# Reading an antibody interface with CutA1, mutation by mutation

Our target is CutA1, a bacterial divalent ion tolerance protein. The site we are looking at is mostly helical, with charged side chains set among alanines and a methionine.

Here is the target: MGTLPSPARCAMQDAPRKDKGRSPMPSMVYITASGPDEADAIAAALVERRLAACVNVLGPIRSVYRWEGAVEKATEVALIAKTADDRVQDLIGAVRSMHSYDVPCIVVLPVTTGNPDFLDWIHAETR

And here is the starting antibody Fv: VH: QVQLVQSGAEVKKPGASVKVSCKAFGYTFTDHYMHWVRQAPGQGLEWVGWINPDSGDTNYAQKFQGRVTMTRDTSISTAYMELSRLRSDDTAVYYCARSDTGTYILGIWGQGTMVTVSS VL: DIQMTQSPSSVSASVGDRVTIACRASESVLFLVNWYQQRPGKAPQLLIYAAKKLQSGVPSRFSGSGSGTDFTLTINSLQPEDFATYYCQQDLGEPPTFGGGTKLEIK

I'll label antibody residues HC for heavy chain and LC for light chain, numbered sequentially along each. Keep in mind that every structure and outcome here is computed, not measured. Each variant is made from, and compared with, the best design so far, which I'll call the baseline.

## 1. LC Lys53→Gln

This variant's affinity is estimated to be lower than the baseline's, so we keep lysine. Sitting in CDR-L2, it hydrogen-bonds to the backbone of target Ser97 and His99. Glutamine can donate hydrogen bonds too, but it is shorter and uncharged. That may be the problem, though the variant yields no reliable pose to check.

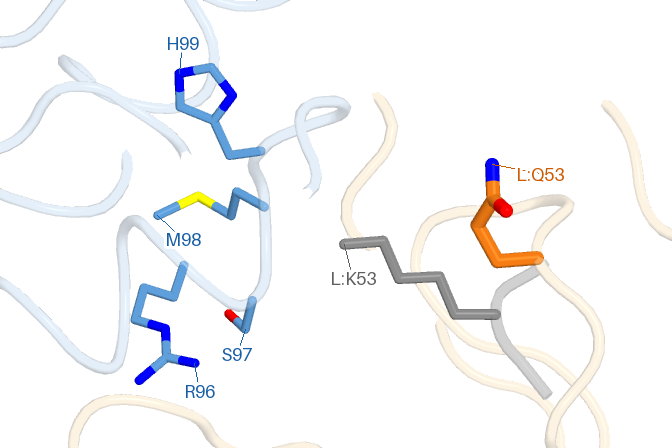
LC Lys53→Gln, with the old side chain gray, the new one orange, and target Arg96, Ser97, Met98 and His99 blue. In every panel, a dashed line is a polar contact in that particular model; the discussion ignores those that don't recur across predictions.

## 2. HC Ile105→Gln

If we make this mutation, the antibody is predicted to bind less strongly. The CDR-H3 isoleucine only grazes target Ser97, and the glutamine variant cannot be placed with confidence, so contacts don't explain the loss. Isoleucine stays.

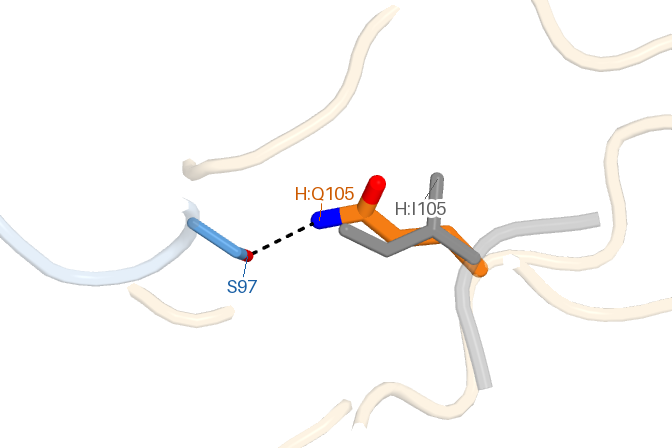
HC Ile105→Gln beside target Ser97.

## 3. HC Gly102→Leu

So here's the deal with HC Gly102→Leu: it is expected to bind worse. This CDR-H3 glycine hydrogen-bonds to target Arg49 through its backbone. We have no dependable structure with leucine, but a side chain here could crowd that close approach or reshape the loop. We keep glycine.

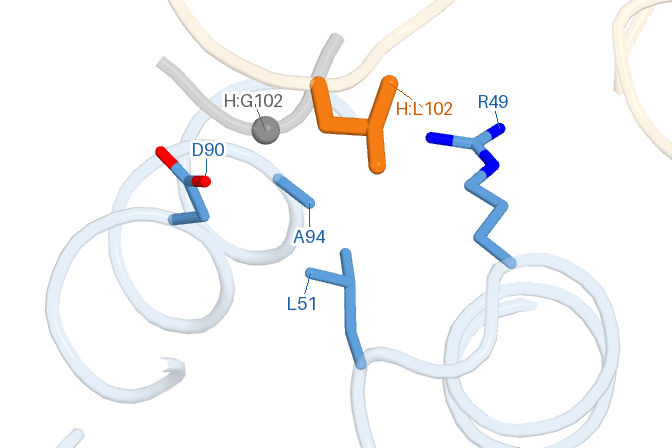
HC Gly102→Leu among target Arg49, Leu51, Asp90 and Ala94.

## 4. LC Leu32→Trp

LC Leu32→Trp: a far worse binder, by prediction. The leucine, in CDR-L1, rests against target Met98, a natural nonpolar pairing. With tryptophan, no convincing pose emerges. My reading is that its large, rigid rings don't fit the space, and the baseline stands.

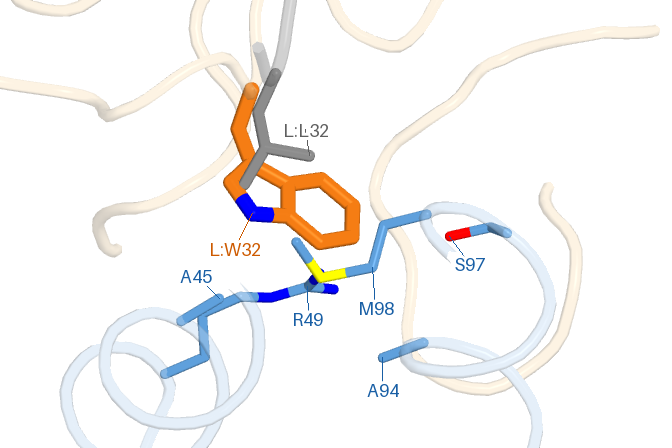
LC Leu32→Trp with target Ala45, Arg49, Ala94, Ser97 and Met98.

## 5. LC Phe31→Met

The estimated affinity of this variant is higher than the baseline's. Methionine lies against target Ala41 and Met98, just as phenylalanine does, while its CDR-L1 neighbor LC Leu30 loses contact with target Ala41. A flexible side chain may settle more easily here, but the contacts offer no clear explanation. We carry LC Met31 forward.

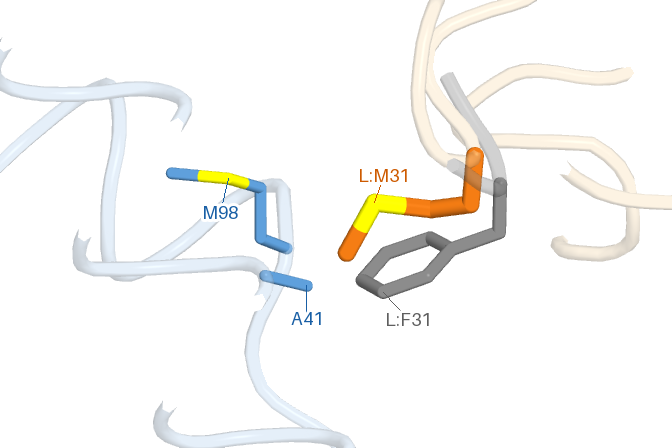
LC Phe31→Met beside target Ala41 and Met98.

## 6. HC Tyr33→Asp, HC Ile105→Arg and LC Leu92→Asp

Make these three mutations together, and predicted binding is much weaker. In the baseline, HC Tyr33 in CDR-H1 touches and hydrogen-bonds to target Asp90, and HC Ile105 brushes target Ser97. LC Leu92, in CDR-L3, leans on target Ala45, Glu48 and Arg49.

The variant's pose is uncertain, but both new aspartates would land near target acids. Repulsion is plausible, although we can't blame any one mutation. We keep none.

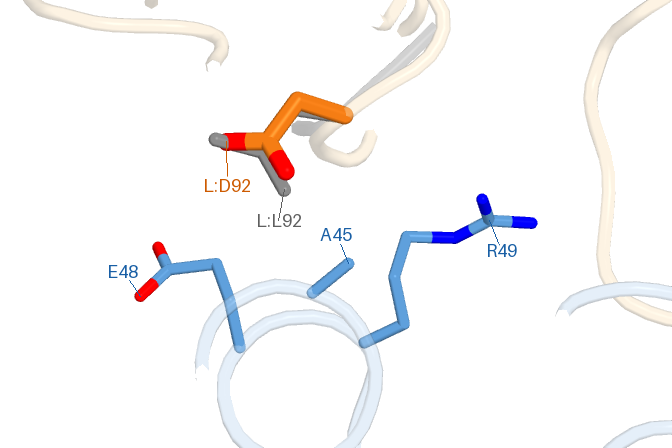
LC Leu92→Asp, laid onto the baseline's pose, with target Ala45, Glu48 and Arg49.

## 7. LC Leu92→His

Here's the story with LC Leu92→His: modelled binding is far worse. This time the position changes alone. Leucine offers a nonpolar surface to target Ala45, Glu48 and Arg49, and the flat, more polar histidine probably matches that patch poorly. Without a trustworthy pose, that remains an inference. Leucine stays.

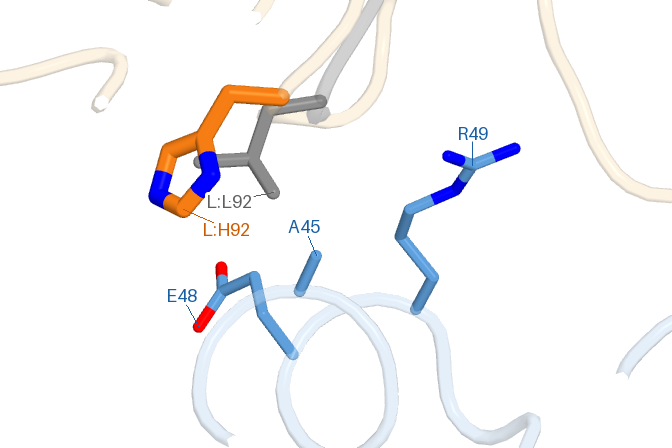
LC Leu92→His near target Ala45, Glu48 and Arg49.

## 8. LC Lys53→Ile

LC Lys53→Ile: a much poorer predicted binder. We get no settled structure, but isoleucine's side chain cannot make lysine's hydrogen bonds to the backbone of target Ser97 and His99. Taken with the glutamine result, this suggests a need for a long, positively charged donor. We keep lysine.

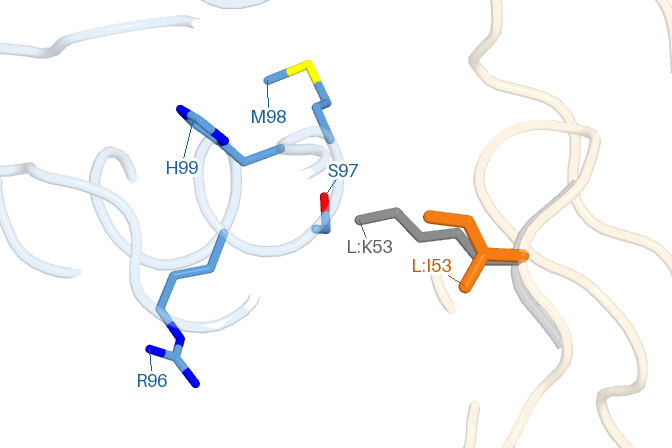
LC Lys53→Ile, laid onto the baseline's pose, with target Arg96 through His99.

## 9. HC Ile105→Leu, LC Leu30→Phe and LC Leu92→Tyr

This variant's affinity is estimated to be close to the baseline's. HC Leu105 skims target Ser97, as isoleucine does. At LC position 30, contact shifts from target Ala44 and Ala45 to Ala41 and Ala44. LC Tyr92 keeps target Ala45 and Glu48 and trades Arg49 for Ala44.

These largely hydrophobic replacements seem tolerated as a set, though a gain could be hiding a loss. The baseline is unchanged.

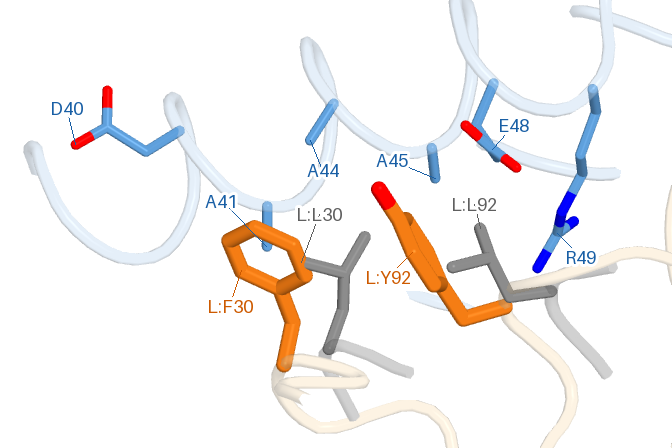
LC Leu92→Tyr and LC Leu30→Phe with target Asp40, Ala41, Ala44, Ala45, Glu48 and Arg49.

## 10. LC Leu30→Tyr

If we put tyrosine here, the antibody is predicted to bind far more strongly. Where leucine covers target Ala44 and Ala45, tyrosine lies across Asp40, Ala41 and Ala44. Small alanines plausibly let a ring sit close to the helix, while the hydroxyl may suit the polar edge of the patch.

Notice the changes elsewhere, which may contribute. HC Tyr33 gains a hydrogen bond to target Arg87, HC Thr101 gains a backbone-to-backbone one with target Ala94, and LC Leu92 reaches target Ala44. This becomes our baseline.

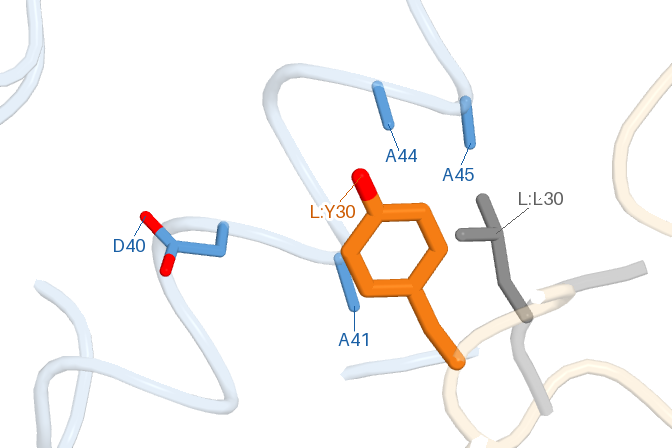
LC Leu30→Tyr with target Asp40, Ala41, Ala44 and Ala45.

## 11. HC Asp100→Leu, LC Met31→Phe and LC Gly93→Thr

So here's the deal with this trio: it is computed to bind better. In CDR-L3, LC Gly93 hardly reaches target Glu48, whereas threonine presses against it and adds a hydrogen bond. HC Leu100 lightly touches target Ser97, where aspartate has no steady contact. LC position 31 returns to phenylalanine, still against target Ala41 and Met98.

Pairing a hydroxyl with a carboxylate is an attractive explanation, but nothing isolates it. All three mutations go forward.

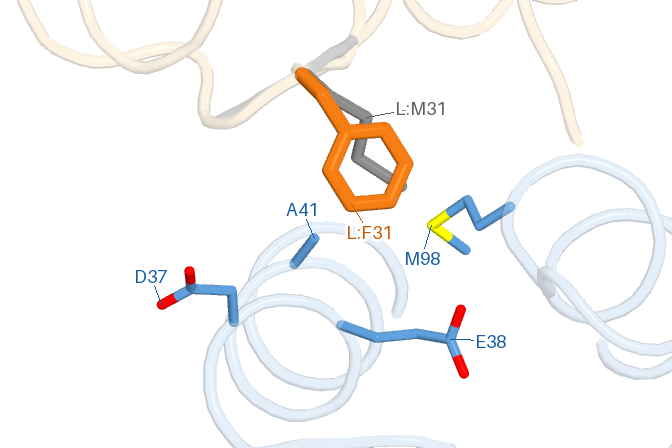
LC Met31→Phe with target Asp37, Glu38, Ala41 and Met98.

## 12. HC Thr103→Glu, LC Asp91→Trp and LC Leu92→Tyr

These three together: a far worse binder in the prediction. LC Asp91 forms a salt bridge with target Arg49. Tryptophan keeps the backbone hydrogen bond to that arginine and reaches target Ser97 and Met98, but gives up the charge pair. HC Thr103 only brushes the target, while glutamate brings a like charge near target Asp90. LC Tyr92 keeps leucine's partners.

Although HC Tyr33 gains a hydrogen bond to target Asp90, HC Thr101 lets go of target Asp90 and Ala94, and HC Gly102 loses its bond to target Arg49. I suspect the charge changes, but can't separate them. The baseline stands.

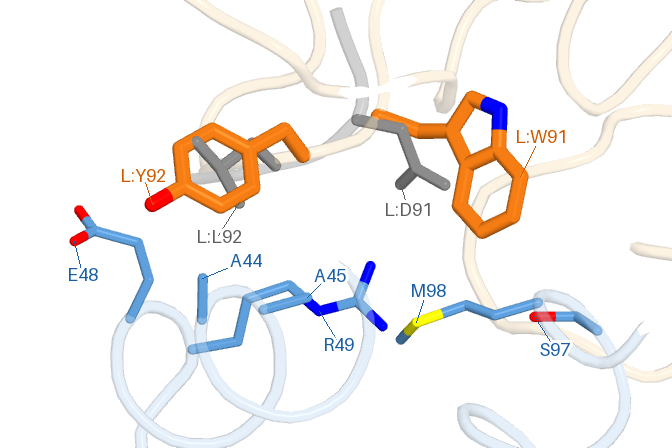
LC Leu92→Tyr and LC Asp91→Trp with target Ala44, Ala45, Glu48, Arg49, Ser97 and Met98.

## 13. HC Thr101→Ser

Estimated affinity here is about level with the baseline's. This CDR-H3 threonine sits against target Asp90 and Gly93. Serine hydrogen-bonds to that aspartate instead and keeps the backbone bond with target Ala94, which HC Thr103 now rests against too. It looks like an even trade, and we stay with threonine.

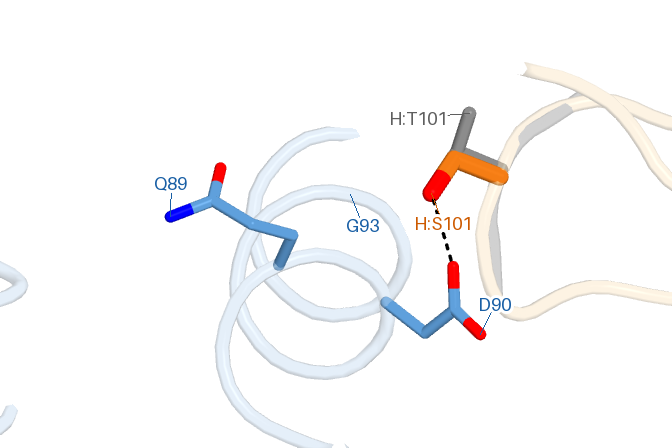
HC Thr101→Ser beside target Gln89, Asp90 and Gly93.

## 14. HC Thr101→Ile

If we use isoleucine instead, the antibody is expected to bind about as strongly. It covers target Gln89 as well as Asp90 and Gly93, but the backbone bond with target Ala94 no longer appears. Extra packing may offset that loss. Again we keep threonine.

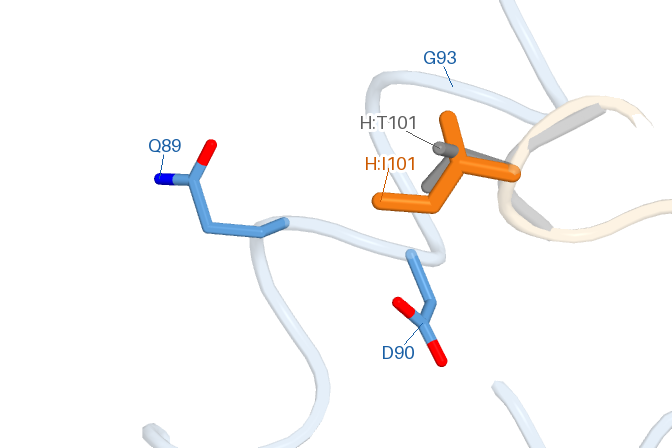
HC Thr101→Ile beside target Gln89, Asp90 and Gly93.

## 15. HC Tyr33→Gly, HC Thr103→Ser and LC Tyr30→Arg

Here's how this combination fares: predicted binding is far worse. There is no credible pose, so we reason from the baseline. Glycine cannot supply HC Tyr33's hydrogen bond to target Arg87, and arginine replaces the ring spanning target Asp40, Ala41 and Ala44 with a flexible, charged chain. The change at HC Thr103, which has only glancing contacts, looks milder, but its share is unknown. We keep none of them.

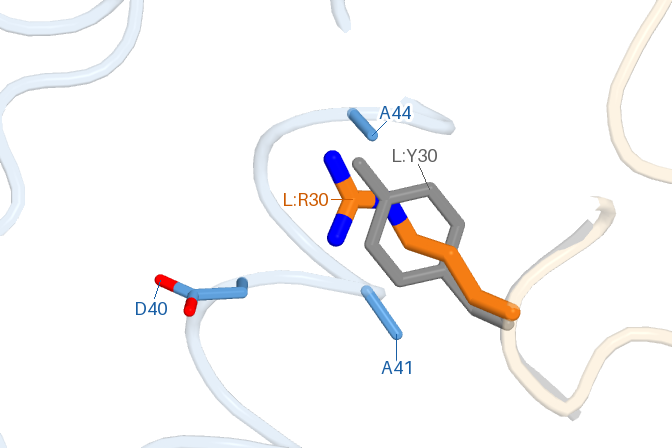
LC Tyr30→Arg with target Asp40, Ala41 and Ala44.

## 16. HC Tyr33→Phe, HC Asn59→Leu and LC Leu92→Pro

This set: a much weaker binder, as modelled. HC Phe33 lacks the hydroxyl for bonding to target Arg87 and merely grazes Asp90. HC position 59, in CDR-H2, makes no lasting contact either way. LC Leu92's packing against target Ala44, Ala45 and Glu48 gives way to faint contacts with proline, and LC Thr93 loses its hydrogen bond to target Glu48. Proline may distort CDR-L3, though it isn't tested alone. The baseline holds.

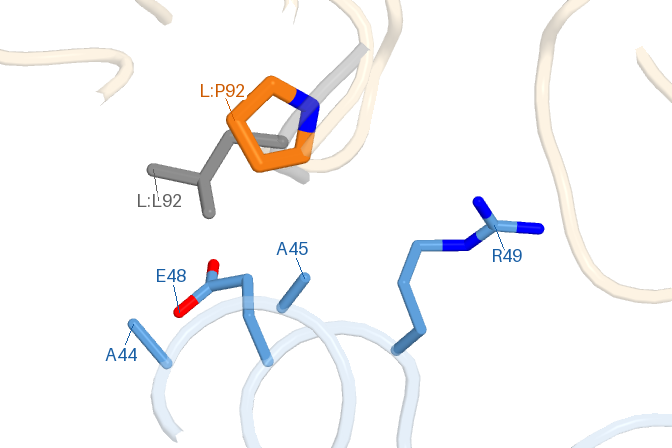
LC Leu92→Pro with target Ala44, Ala45, Glu48 and Arg49.

## What CutA1 wants from a binder

Our best design is variant 11, predicted to bind far better than the start. Its net changes are HC Asp100→Leu, LC Leu30→Tyr and LC Gly93→Thr.

Here is its sequence: VH: QVQLVQSGAEVKKPGASVKVSCKAFGYTFTDHYMHWVRQAPGQGLEWVGWINPDSGDTNYAQKFQGRVTMTRDTSISTAYMELSRLRSDDTAVYYCARSLTGTYILGIWGQGTMVTVSS VL: DIQMTQSPSSVSASVGDRVTIACRASESVYFLVNWYQQRPGKAPQLLIYAAKKLQSGVPSRFSGSGSGTDFTLTINSLQPEDFATYYCQQDLTEPPTFGGGTKLEIK

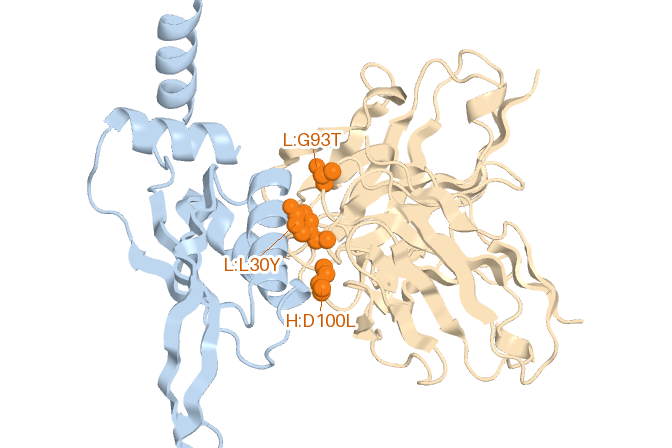
The final complex, with the target pale blue, the antibody pale orange, and side chains that differ from the start as orange spheres.

So what do the predictions favor? First, well-fitted packing over the target's alanines and Met98. That means tyrosine at LC 30, the clearest single gain, with methionine or phenylalanine at LC 31 and leucine at LC 32 and LC 92. Tyrosine at LC 92 is tolerated in one combination.

Second, they favor matched polar partners. LC Lys53 meets the target backbone at Ser97 and His99, while LC Asp91 and the HC Gly102 backbone hold target Arg49, with HC Tyr104 lying against it. LC Thr93 pairs with target Glu48, and HC Tyr33 with target Arg87. The evidence for LC Asp91, LC Thr93 and HC Tyr33 comes only from contacts and combined mutations. HC 101 is more forgiving, accepting threonine, serine or isoleucine, and HC 105 appears to prefer a nonpolar side chain.

Finally, the predictions argue against added bulk at HC 102 or LC 32, replacing LC Lys53, and histidine at LC 92. More tentatively, they warn against proline at LC 92, losing the salt bridge to target Arg49, and placing acids beside target Glu48 or Asp90.